# Side-chain recognition between a minibinder and a bacterial cytochrome c domain-containing protein

The target was a bacterial cytochrome c domain-containing protein.

Target sequence: MKRLLLTLLLTLPFAAQAVDMENGKKLSRSCALCHGQLGQGTPGPASPRLAGTPAGYMVQQVEAYINGDRPNLRMVITSSLHSLSEDDIDDIAAYYESINLNKIAPGLSMIPQWPGNIAQGEAIYGEECKSCHRKNGMGKSRKGIPALALQYSQYLFRQIKMFQWRKRVHDDEPDDETFDNFSDQQIESILAYVSSLAPNNKR

Starting minibinder sequence: SYKYIIRFLEYMKSKGKLELAVALADELDPVYMANGSLTLDDMEKVVFTKFSPEQAEEIEKAFEEFEASQ

Structure prediction before any mutation:
């Protein structure tokens, strides 16, 4: 009995980590102040869509904000990101990943069409982006690769500039040169193509 | 000192000054984006040029208190 209890205590695995959607929803209330009640975001460069974002990607990005690899003082302070435990971050990310705006709030799922040269954008996307983000722009959720077609173009423009300026690391590769030679006009063309892939812009 | 400035902004938040801390963060973020770094001299310049004299005094007093607590 005593030896069996001691062996059980020594061999007891850490409890398998299960996400807590109720905790994630509760903690997301501070995110909702800027990103909307359902994480729908707003058109513009600052408050991207969180709804439907792959949980693995969101965890990585929150950690990057906390450690300073991705600067955004407003968001860090407003949400007290640095006070969150790893379990809290997992729970928030699982909650947002679970939100399907097309089903629960289709009026909030719209992505505005970005103006620009769609044919040029398609050529650049096909060569530089498609292998990871897919032909349809929906990414690879199981690989933590976000959907570009479900995100606002002004936010994506800013992020491409951040990659060019080395203020954000793309694909966890500090030496990534994918964006280095894109002109602003080429970036706008990429975004014109990517936004045309959004469900609401397909006819 | 990006992380040091975060600790200061969190200090301001802990003292009930969240709105002022957010306003300061909003003015510091473009400076970091432009320069690739954020120093205490950058913060001082922002405080002097972007805030009212009353707000600047409040921020500077909070910073003195913050540094004394380190």
């Amino acid at each position: 009995m005593k030896r069996l209890l001691l062996t059980l205590l020594l061999t007891l695995p850490f409890a398998a980590q299960a996400v807590d959607m109720e905790n994630g929803k509760k903690l997301s209330r501070s995110c909702a102040l800027c990103h909307g009640q359902l994480g729908q975001g707003t058109p513009g460069p600052a408050s991207p869509r969180l709804a439907g974002t792959p949980a693995g990607y969101m965890v990585q990005q929150v950690e990057a904000y906390i450690n300073g690899d991705r600067p955004n003082l407003r968001m860090v302070i407003t949400s007290s990101l640095h006070s969150l435990s790893e379990d809290d971050i997992d729970d928030i990310a699982a909650y947002y990943e679970s939100i399907n705006l097309n089903k629960i709030a289709p009026g909030l799922s719209m992505i505005p069409q970005w103006p620009g040269n769609i044919a040029q954008g398609e050529a650049i996307y096909g060569e530089e982006c498609k292998s990871c983000h897919r032909k349809n722009g929906m990414g690879k959720s199981r690989k933590g690769i976000p959907a570009l077609a479900l995100q606002y173009s002004q936010y994506l423009f800013r992020q491409i500039k951040m990659f060019q300026w080395r203020k954000r690391v793309h694909d966890d590769e500090p030496d990534d040169e994918t964006f280095d030679n894109f002109s602003d006009q080429q970036i706008e063309s990429i975004l014109a193509y990517v936004s045309s892939l959004a469900p609401n812009n397909k006819r | 000192s990006y992380k040091y400035i975060i600790r200061f902004l969190e200090y301001m938040k802990s003292k009930g000054k969240l709105e002022l801390a957010v306003a300061l963060a909003d003015e510091l973020d473009p400076v970091y984006m432009a320069n690739g770094s954020l120093t205490l001299d950058d913060m001082e310049k922002v405080v002097f040029t972007k805030f009212s004299p009353e707000q600047a005094e409040e921020i500077e007093k909070a910073f003195e208190e913050f540094e004394a607590s380190q």

Every structure and binding effect described here was predicted by computation rather than measured.

## Step 1. Tyr2Trp

Tyr2, in the binder's first helix, lay against Gly68, Pro71 and Leu73 of the target and was replaced by tryptophan. The predicted consequence for complex formation was a loss relative to the parent sequence, meaning the best design so far. The variant could not be placed reliably on the target. The larger indole may have fitted poorly against this loop, and tyrosine was retained.

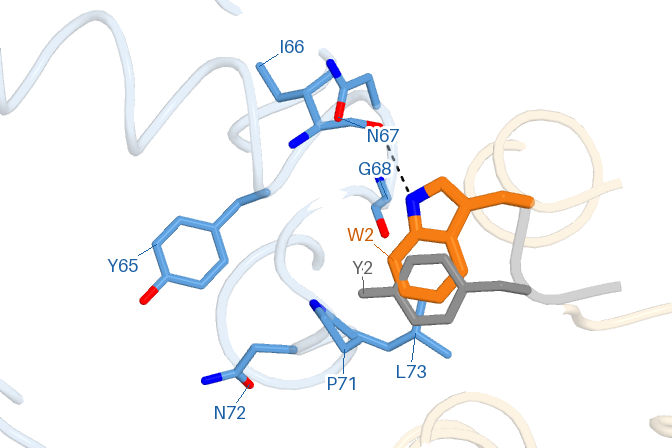
Tyr2Trp, with the old side chain in gray, the new one in orange and target residues, including Gly68, Pro71 and Leu73, in blue. Only one of the repeated predictions is pictured each time, with dashes for its possible hydrogen bonds; the text follows the consensus of the predictions, so the two can differ.

## Step 2. Tyr2Leu

The same tyrosine was next exchanged for leucine, which is smaller and aliphatic. In terms of predicted binding, the mutation made the binder inferior to the parent sequence, and again no dependable pose emerged. Together with the tryptophan result, this suggested that the site needed the shape or hydroxyl group of tyrosine as well as hydrophobicity.

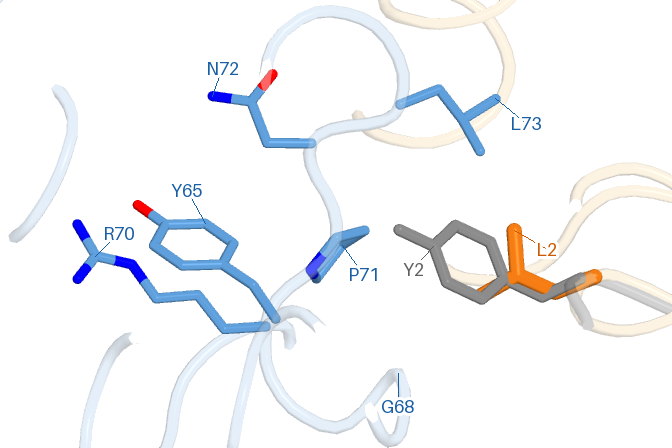
Tyr2Leu superimposed on the parent's pose, beside target Gly68, Pro71 and Leu73.

## Step 3. Ile6Met

Ile6, one turn along the first helix, touched target Leu73 and Val76 and was changed to methionine. No effect on affinity was expected from the calculation. Methionine reached the same two residues, so this nonpolar patch apparently accepted a branched or an unbranched chain. Isoleucine stayed.

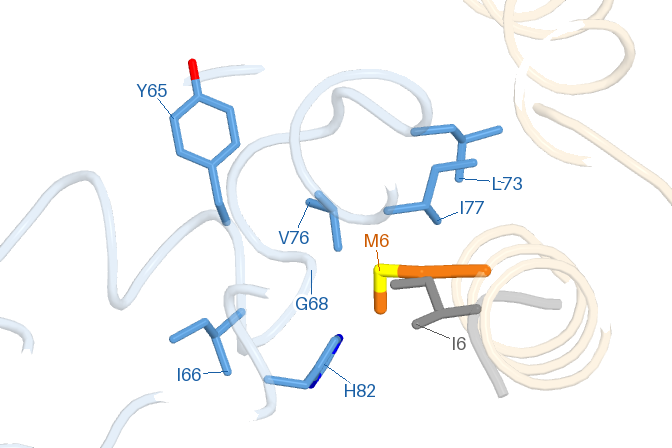
Ile6Met near target Leu73, Val76 and Ile77.

## Step 4. Glu10Trp

Glu10 of the first helix rested against target His82. Binding was modelled for Glu10Trp, which neither helped nor hurt and was not kept. Tryptophan preserved the His82 contact. Elsewhere, binder Tyr2 gained a hydrogen bond to the backbone of target Tyr65, while binder Tyr32 and Met33 reached target Gly68 and Pro71, respectively. These additions brought no evident advantage.

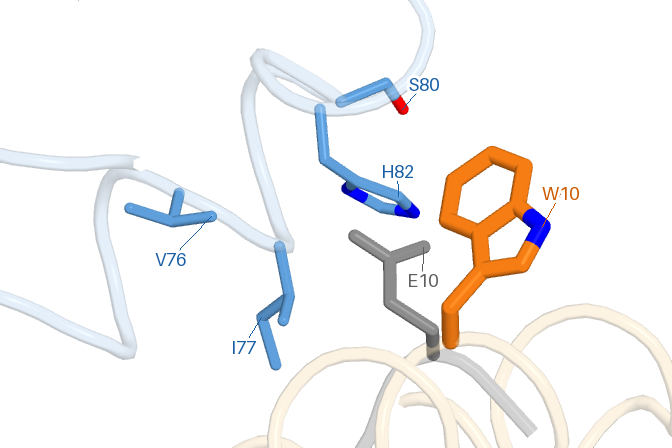
Glu10Trp with target Val76, Ile77, Ser80 and His82.

## Step 5. Asp29Leu

Asp29, in the binder's second helix, lay against target Asn72 and Leu73 and formed hydrogen bonds to the backbone of Leu73 and Arg74. It was changed to leucine. The binder's predicted hold on the target became much looser, and no reliable bound arrangement was found. Leucine resembles aspartate in outline but has no polar side-chain atoms, so it probably left the target's backbone groups without a partner.

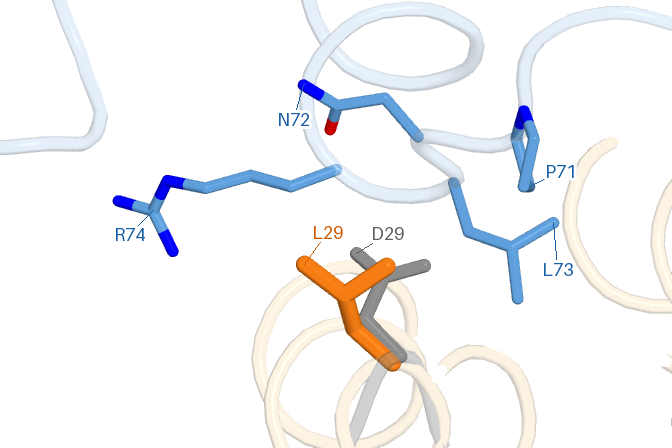
Asp29Leu overlaid on the parent's pose, next to target Pro71, Asn72, Leu73 and Arg74.

## Step 6. Asp29Gln

The same backbone-binding aspartate was then replaced by glutamine. The computed effect on binding, judged against the parent sequence, was a large improvement. Gln29 formed hydrogen bonds to the backbone of target Pro71 and Leu73. Binder Tyr2 also gained a bond to the backbone of target Tyr65, while binder Leu9 lost touch with Leu73.

Glutamine reaches farther than aspartate and can donate as well as accept hydrogen bonds, which plausibly matched this stretch of backbone better. The mutation was carried forward.

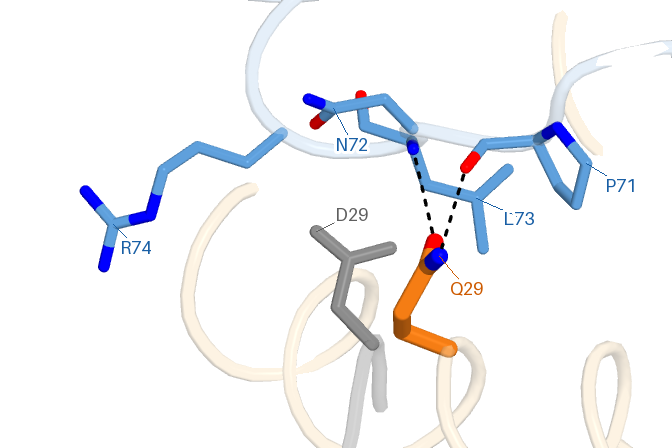
Asp29Gln beside the target segment from Pro71 to Arg74.

## Step 7. Ala34Ser

Ala34 of the second helix, which only grazed target Lys167, was mutated to serine. This made no difference to predicted complex formation. Serine's contact with the lysine was just as marginal, suggesting that a hydroxyl had little to engage at this edge of the interface. Alanine remained.

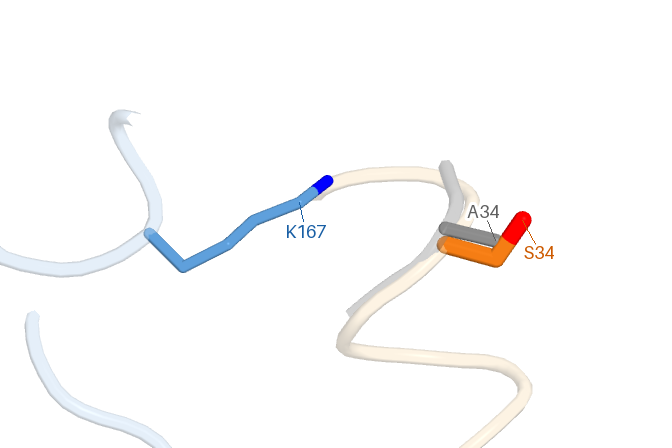
Ala34Ser and target Lys167.

## Step 8. Lys13Leu

Lys13, in the first helix, made hydrogen bonds to target Ser80 and to the backbone of Ile77 and Thr78. Substituting leucine left the binder inferior to the parent sequence in predicted binding. Leu13 leaned on Ile77 but made none of those bonds, and binder Val22 lost contact with target Arg74. Carbonyl groups exposed at the end of a helix welcome a positive charge, so lysine probably capped the target helix in a way that leucine could not.

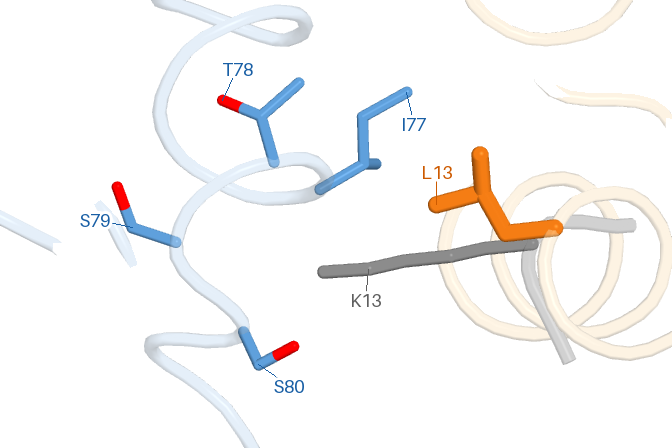
Lys13Leu with target Ile77, Thr78, Ser79 and Ser80.

## Step 9. Glu10Met

In the parent sequence at this stage, Glu10 touched target Ile77 and formed a hydrogen bond with Ser80. Its replacement by methionine had no expected effect on affinity and was not adopted. Met10 lay against both residues without the hydrogen bond, implying that the bond was worth little or that the packing compensated for it.

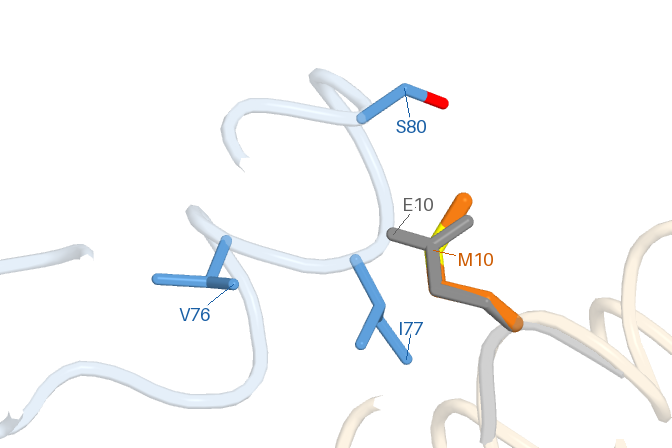
Glu10Met near target Val76, Ile77 and Ser80.

## Step 10. Ala21Met

Ala21, in the second helix, made only glancing contact with target Ile77. Binding was computed for Ala21Met, which hurt it severely. Met21 packed against Ile77, as binder Ile6 now did too, but Ile6 and Ala25 of the binder lost target Leu73, and Val22 lost target Arg74. The longer side chain seemed to act as a wedge, shifting the binder away from established contacts.

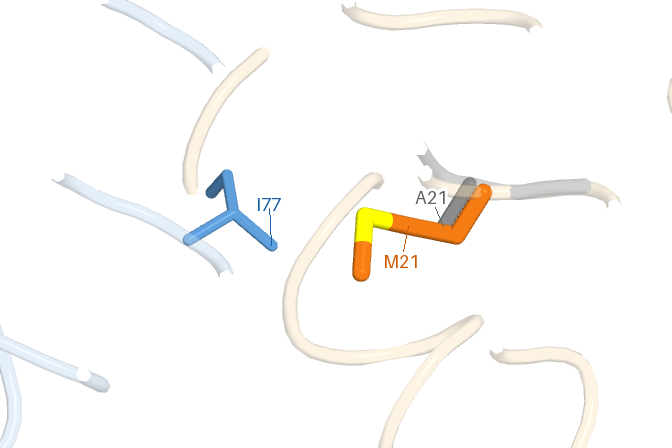
Ala21Met beside target Ile77.

## Step 11. Tyr32Val

Tyr32 of the second helix covered target Gly68 and Pro71 and formed a hydrogen bond to the Gly68 backbone. With the change to valine, the binder's modelled hold on the target became tighter. Val32 kept only the Pro71 contact, so the contacts alone did not explain the gain. A compact nonpolar group may simply have sat more easily against the proline ring. Val32 joined Gln29 in the parent sequence.

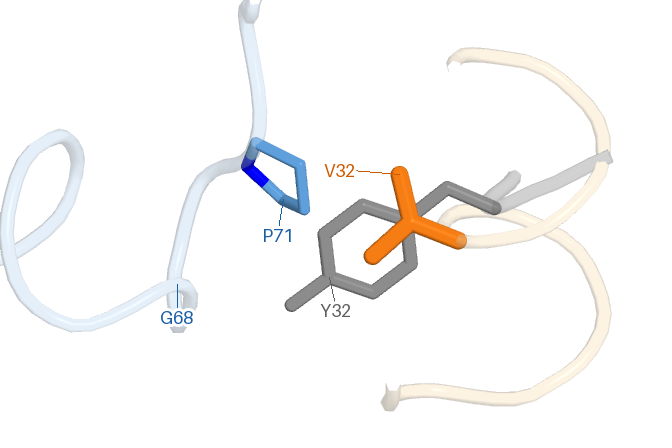
Tyr32Val with target Gly68 and Pro71.

## Step 12. Glu10Tyr

Glu10, once more resting on target His82 in the new parent, was mutated to tyrosine. Judged against the parent sequence, the predicted effect on binding was neutral. Tyr10 touched target Ser80 as well as His82, but like tryptophan and methionine it appeared to offer no net advantage over glutamate, which stayed.

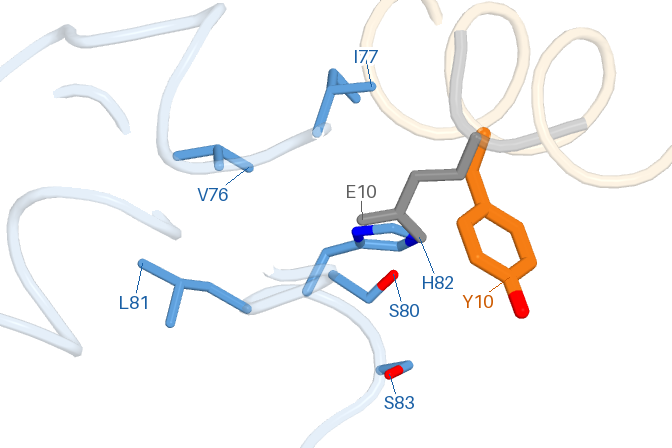
Glu10Tyr near target Ile77, Ser80 and His82.

## Step 13. Ala25Tyr

Ala25 of the second helix sat against target Leu73 and was enlarged to tyrosine. The predicted consequence for complex formation was a large loss. No trustworthy pose was obtained, but a likely reason was that an aromatic ring could not fit the space occupied by a methyl group.

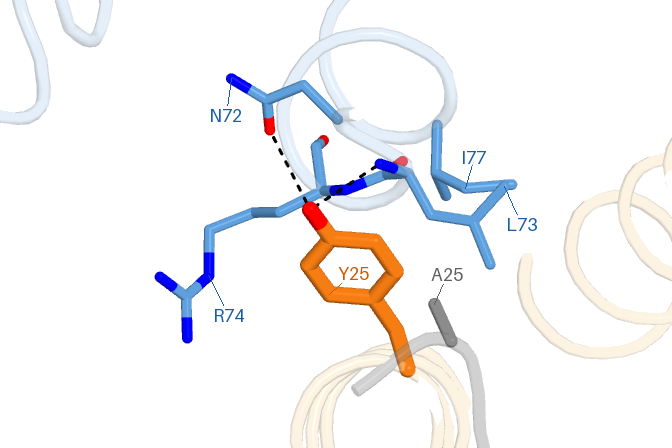
Ala25Tyr with target Asn72, Leu73, Arg74 and Ile77.

## Step 14. Ala21Glu

Binder Ala21, still just brushing target Ile77, was changed to glutamate. In predicted binding, this made the binder far inferior to the parent sequence, and its placement became uncertain. A charge beside isoleucine may have been costly, although the similar result with uncharged methionine pointed to size as the shared problem.

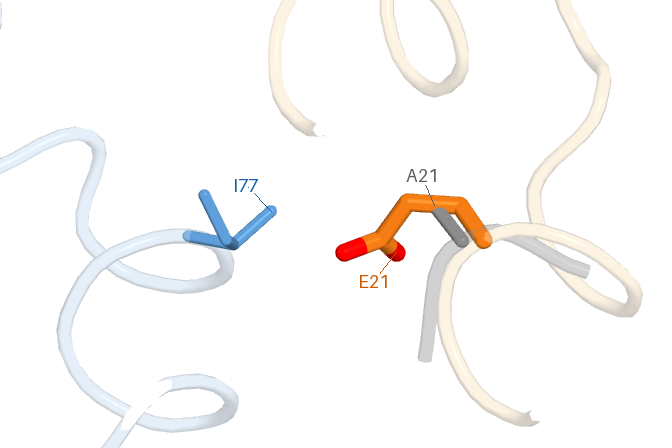
Ala21Glu next to target Ile77.

## Step 15. Glu10Gly

Glu10Gly removed the first-helix side chain that lay against target His82. The expected effect on affinity was strongly beneficial. Gly10 made only faint contact with target Ile77 and His82, which did not account for the gain, and glycine ordinarily destabilizes a helix.

Glutamate, tryptophan, methionine and tyrosine had all performed alike, so perhaps any sizeable side chain here hindered the helix from settling against the target. Gly10 entered the parent sequence.

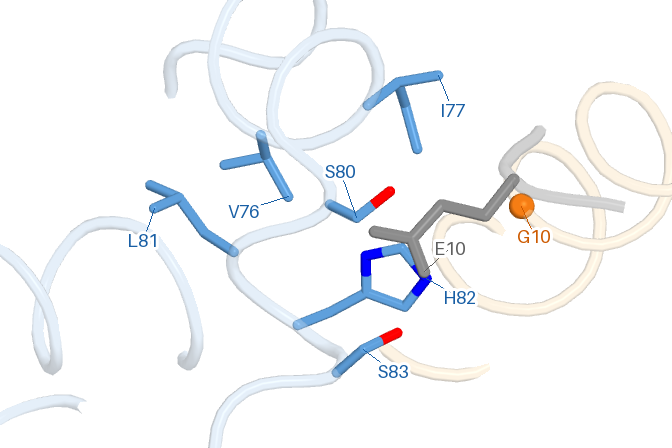
Glu10Gly with target Val76, Ile77, Ser80 and His82.

## Step 16. Pro30Lys

Pro30, in the second helix, had no persistent contact with the target. Binding was modelled for Pro30Lys, which neither helped nor hurt. Lysine found no lasting partner either, presumably because the position lay outside the contact surface, and proline was kept.

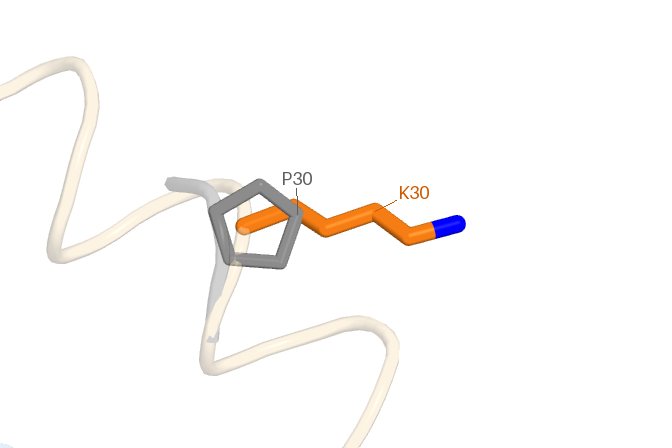
Pro30Lys, with no target residue near enough to be shown.

## Step 17. Ala34Asp

Binder Ala34, barely within reach of target Lys167, was changed to aspartate. The predicted hold on the target was neither tighter nor looser. Asp34 formed a salt bridge with Lys167, but ion pairs at an interface's edge compete with water, which may explain why this one added nothing. The mutation was set aside.

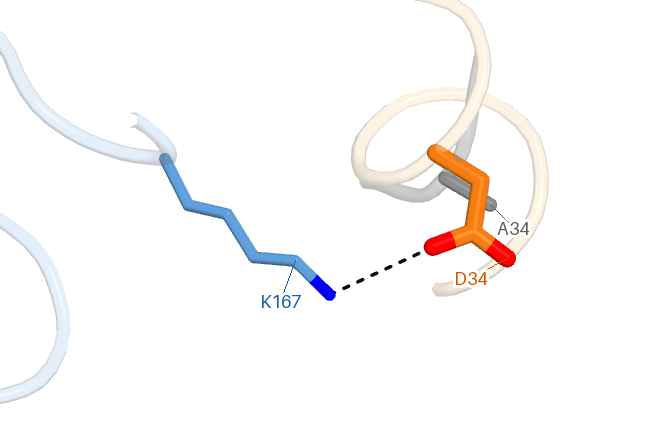
Ala34Asp beside target Lys167.

## Step 18. Ala25Asp

Binder Ala25, in contact with target Leu73, was replaced by aspartate. The computed effect on binding, relative to the parent sequence, was a large reduction, and the bound geometry could not be established. A carboxylate would be poorly solvated against leucine. Since tyrosine had also fared badly, the site probably required a side chain that was both small and nonpolar.

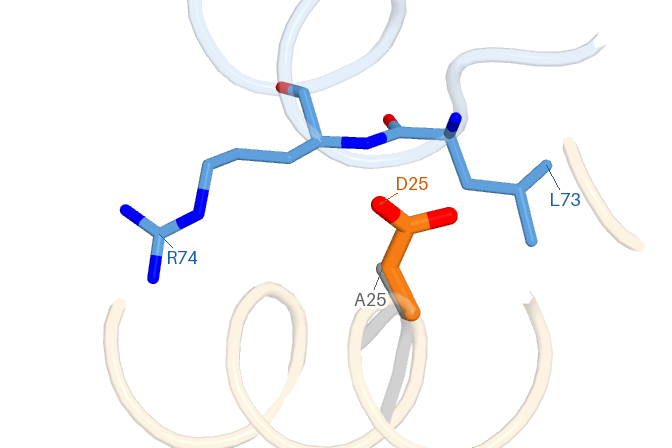
Ala25Asp placed on the parent's pose, beside target Leu73 and Arg74.

## The resulting design

The best design carried Glu10Gly, Asp29Gln and Tyr32Val. It was predicted to bind far better than the starting sequence, and its interface was modelled with confidence.

Final sequence: SYKYIIRFLGYMKSKGKLELAVALADELQPVVMANGSLTLDDMEKVVFTKFSPEQAEEIEKAFEEFEASQ

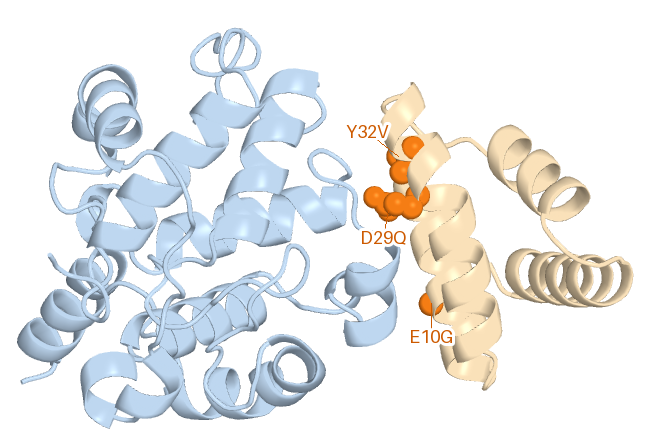
The final complex, with the target in pale blue, the binder in pale orange and the side chains that differ from the start as orange spheres.

## What this target wants from a binder

The predictions favored a nonpolar face fitted around target Leu73, Val76 and Ile77, supplied by binder Tyr2, Ile6, Leu9 and Ala25. Methionine served equally well at position 6, whereas tyrosine was preferred to tryptophan or leucine at position 2. Among the residues tried, the smallest did best at four binder positions: glycine at 10, alanine at 21 and 25, and valine at 32, opposite target Pro71.

They also favored side chains able to form hydrogen bonds with the target's backbone: binder Tyr2 with Tyr65, Gln29 with Pro71 and Leu73, and Lys13 with Ile77 and Thr78. The final model further paired binder Lys3 with target Asn67, Val22 and a salt-bridging Asp26 with target Arg74, and Met33 with target Pro71, Met162 and Lys167, although no mutation tested these positions.

The changes to avoid, according to the predictions, were leucine in place of the polar residues at binder positions 13 and 29, and bulky or acidic side chains at 21 and 25. The substitutions at 30 and 34 offered no predicted benefit, even when one added a salt bridge.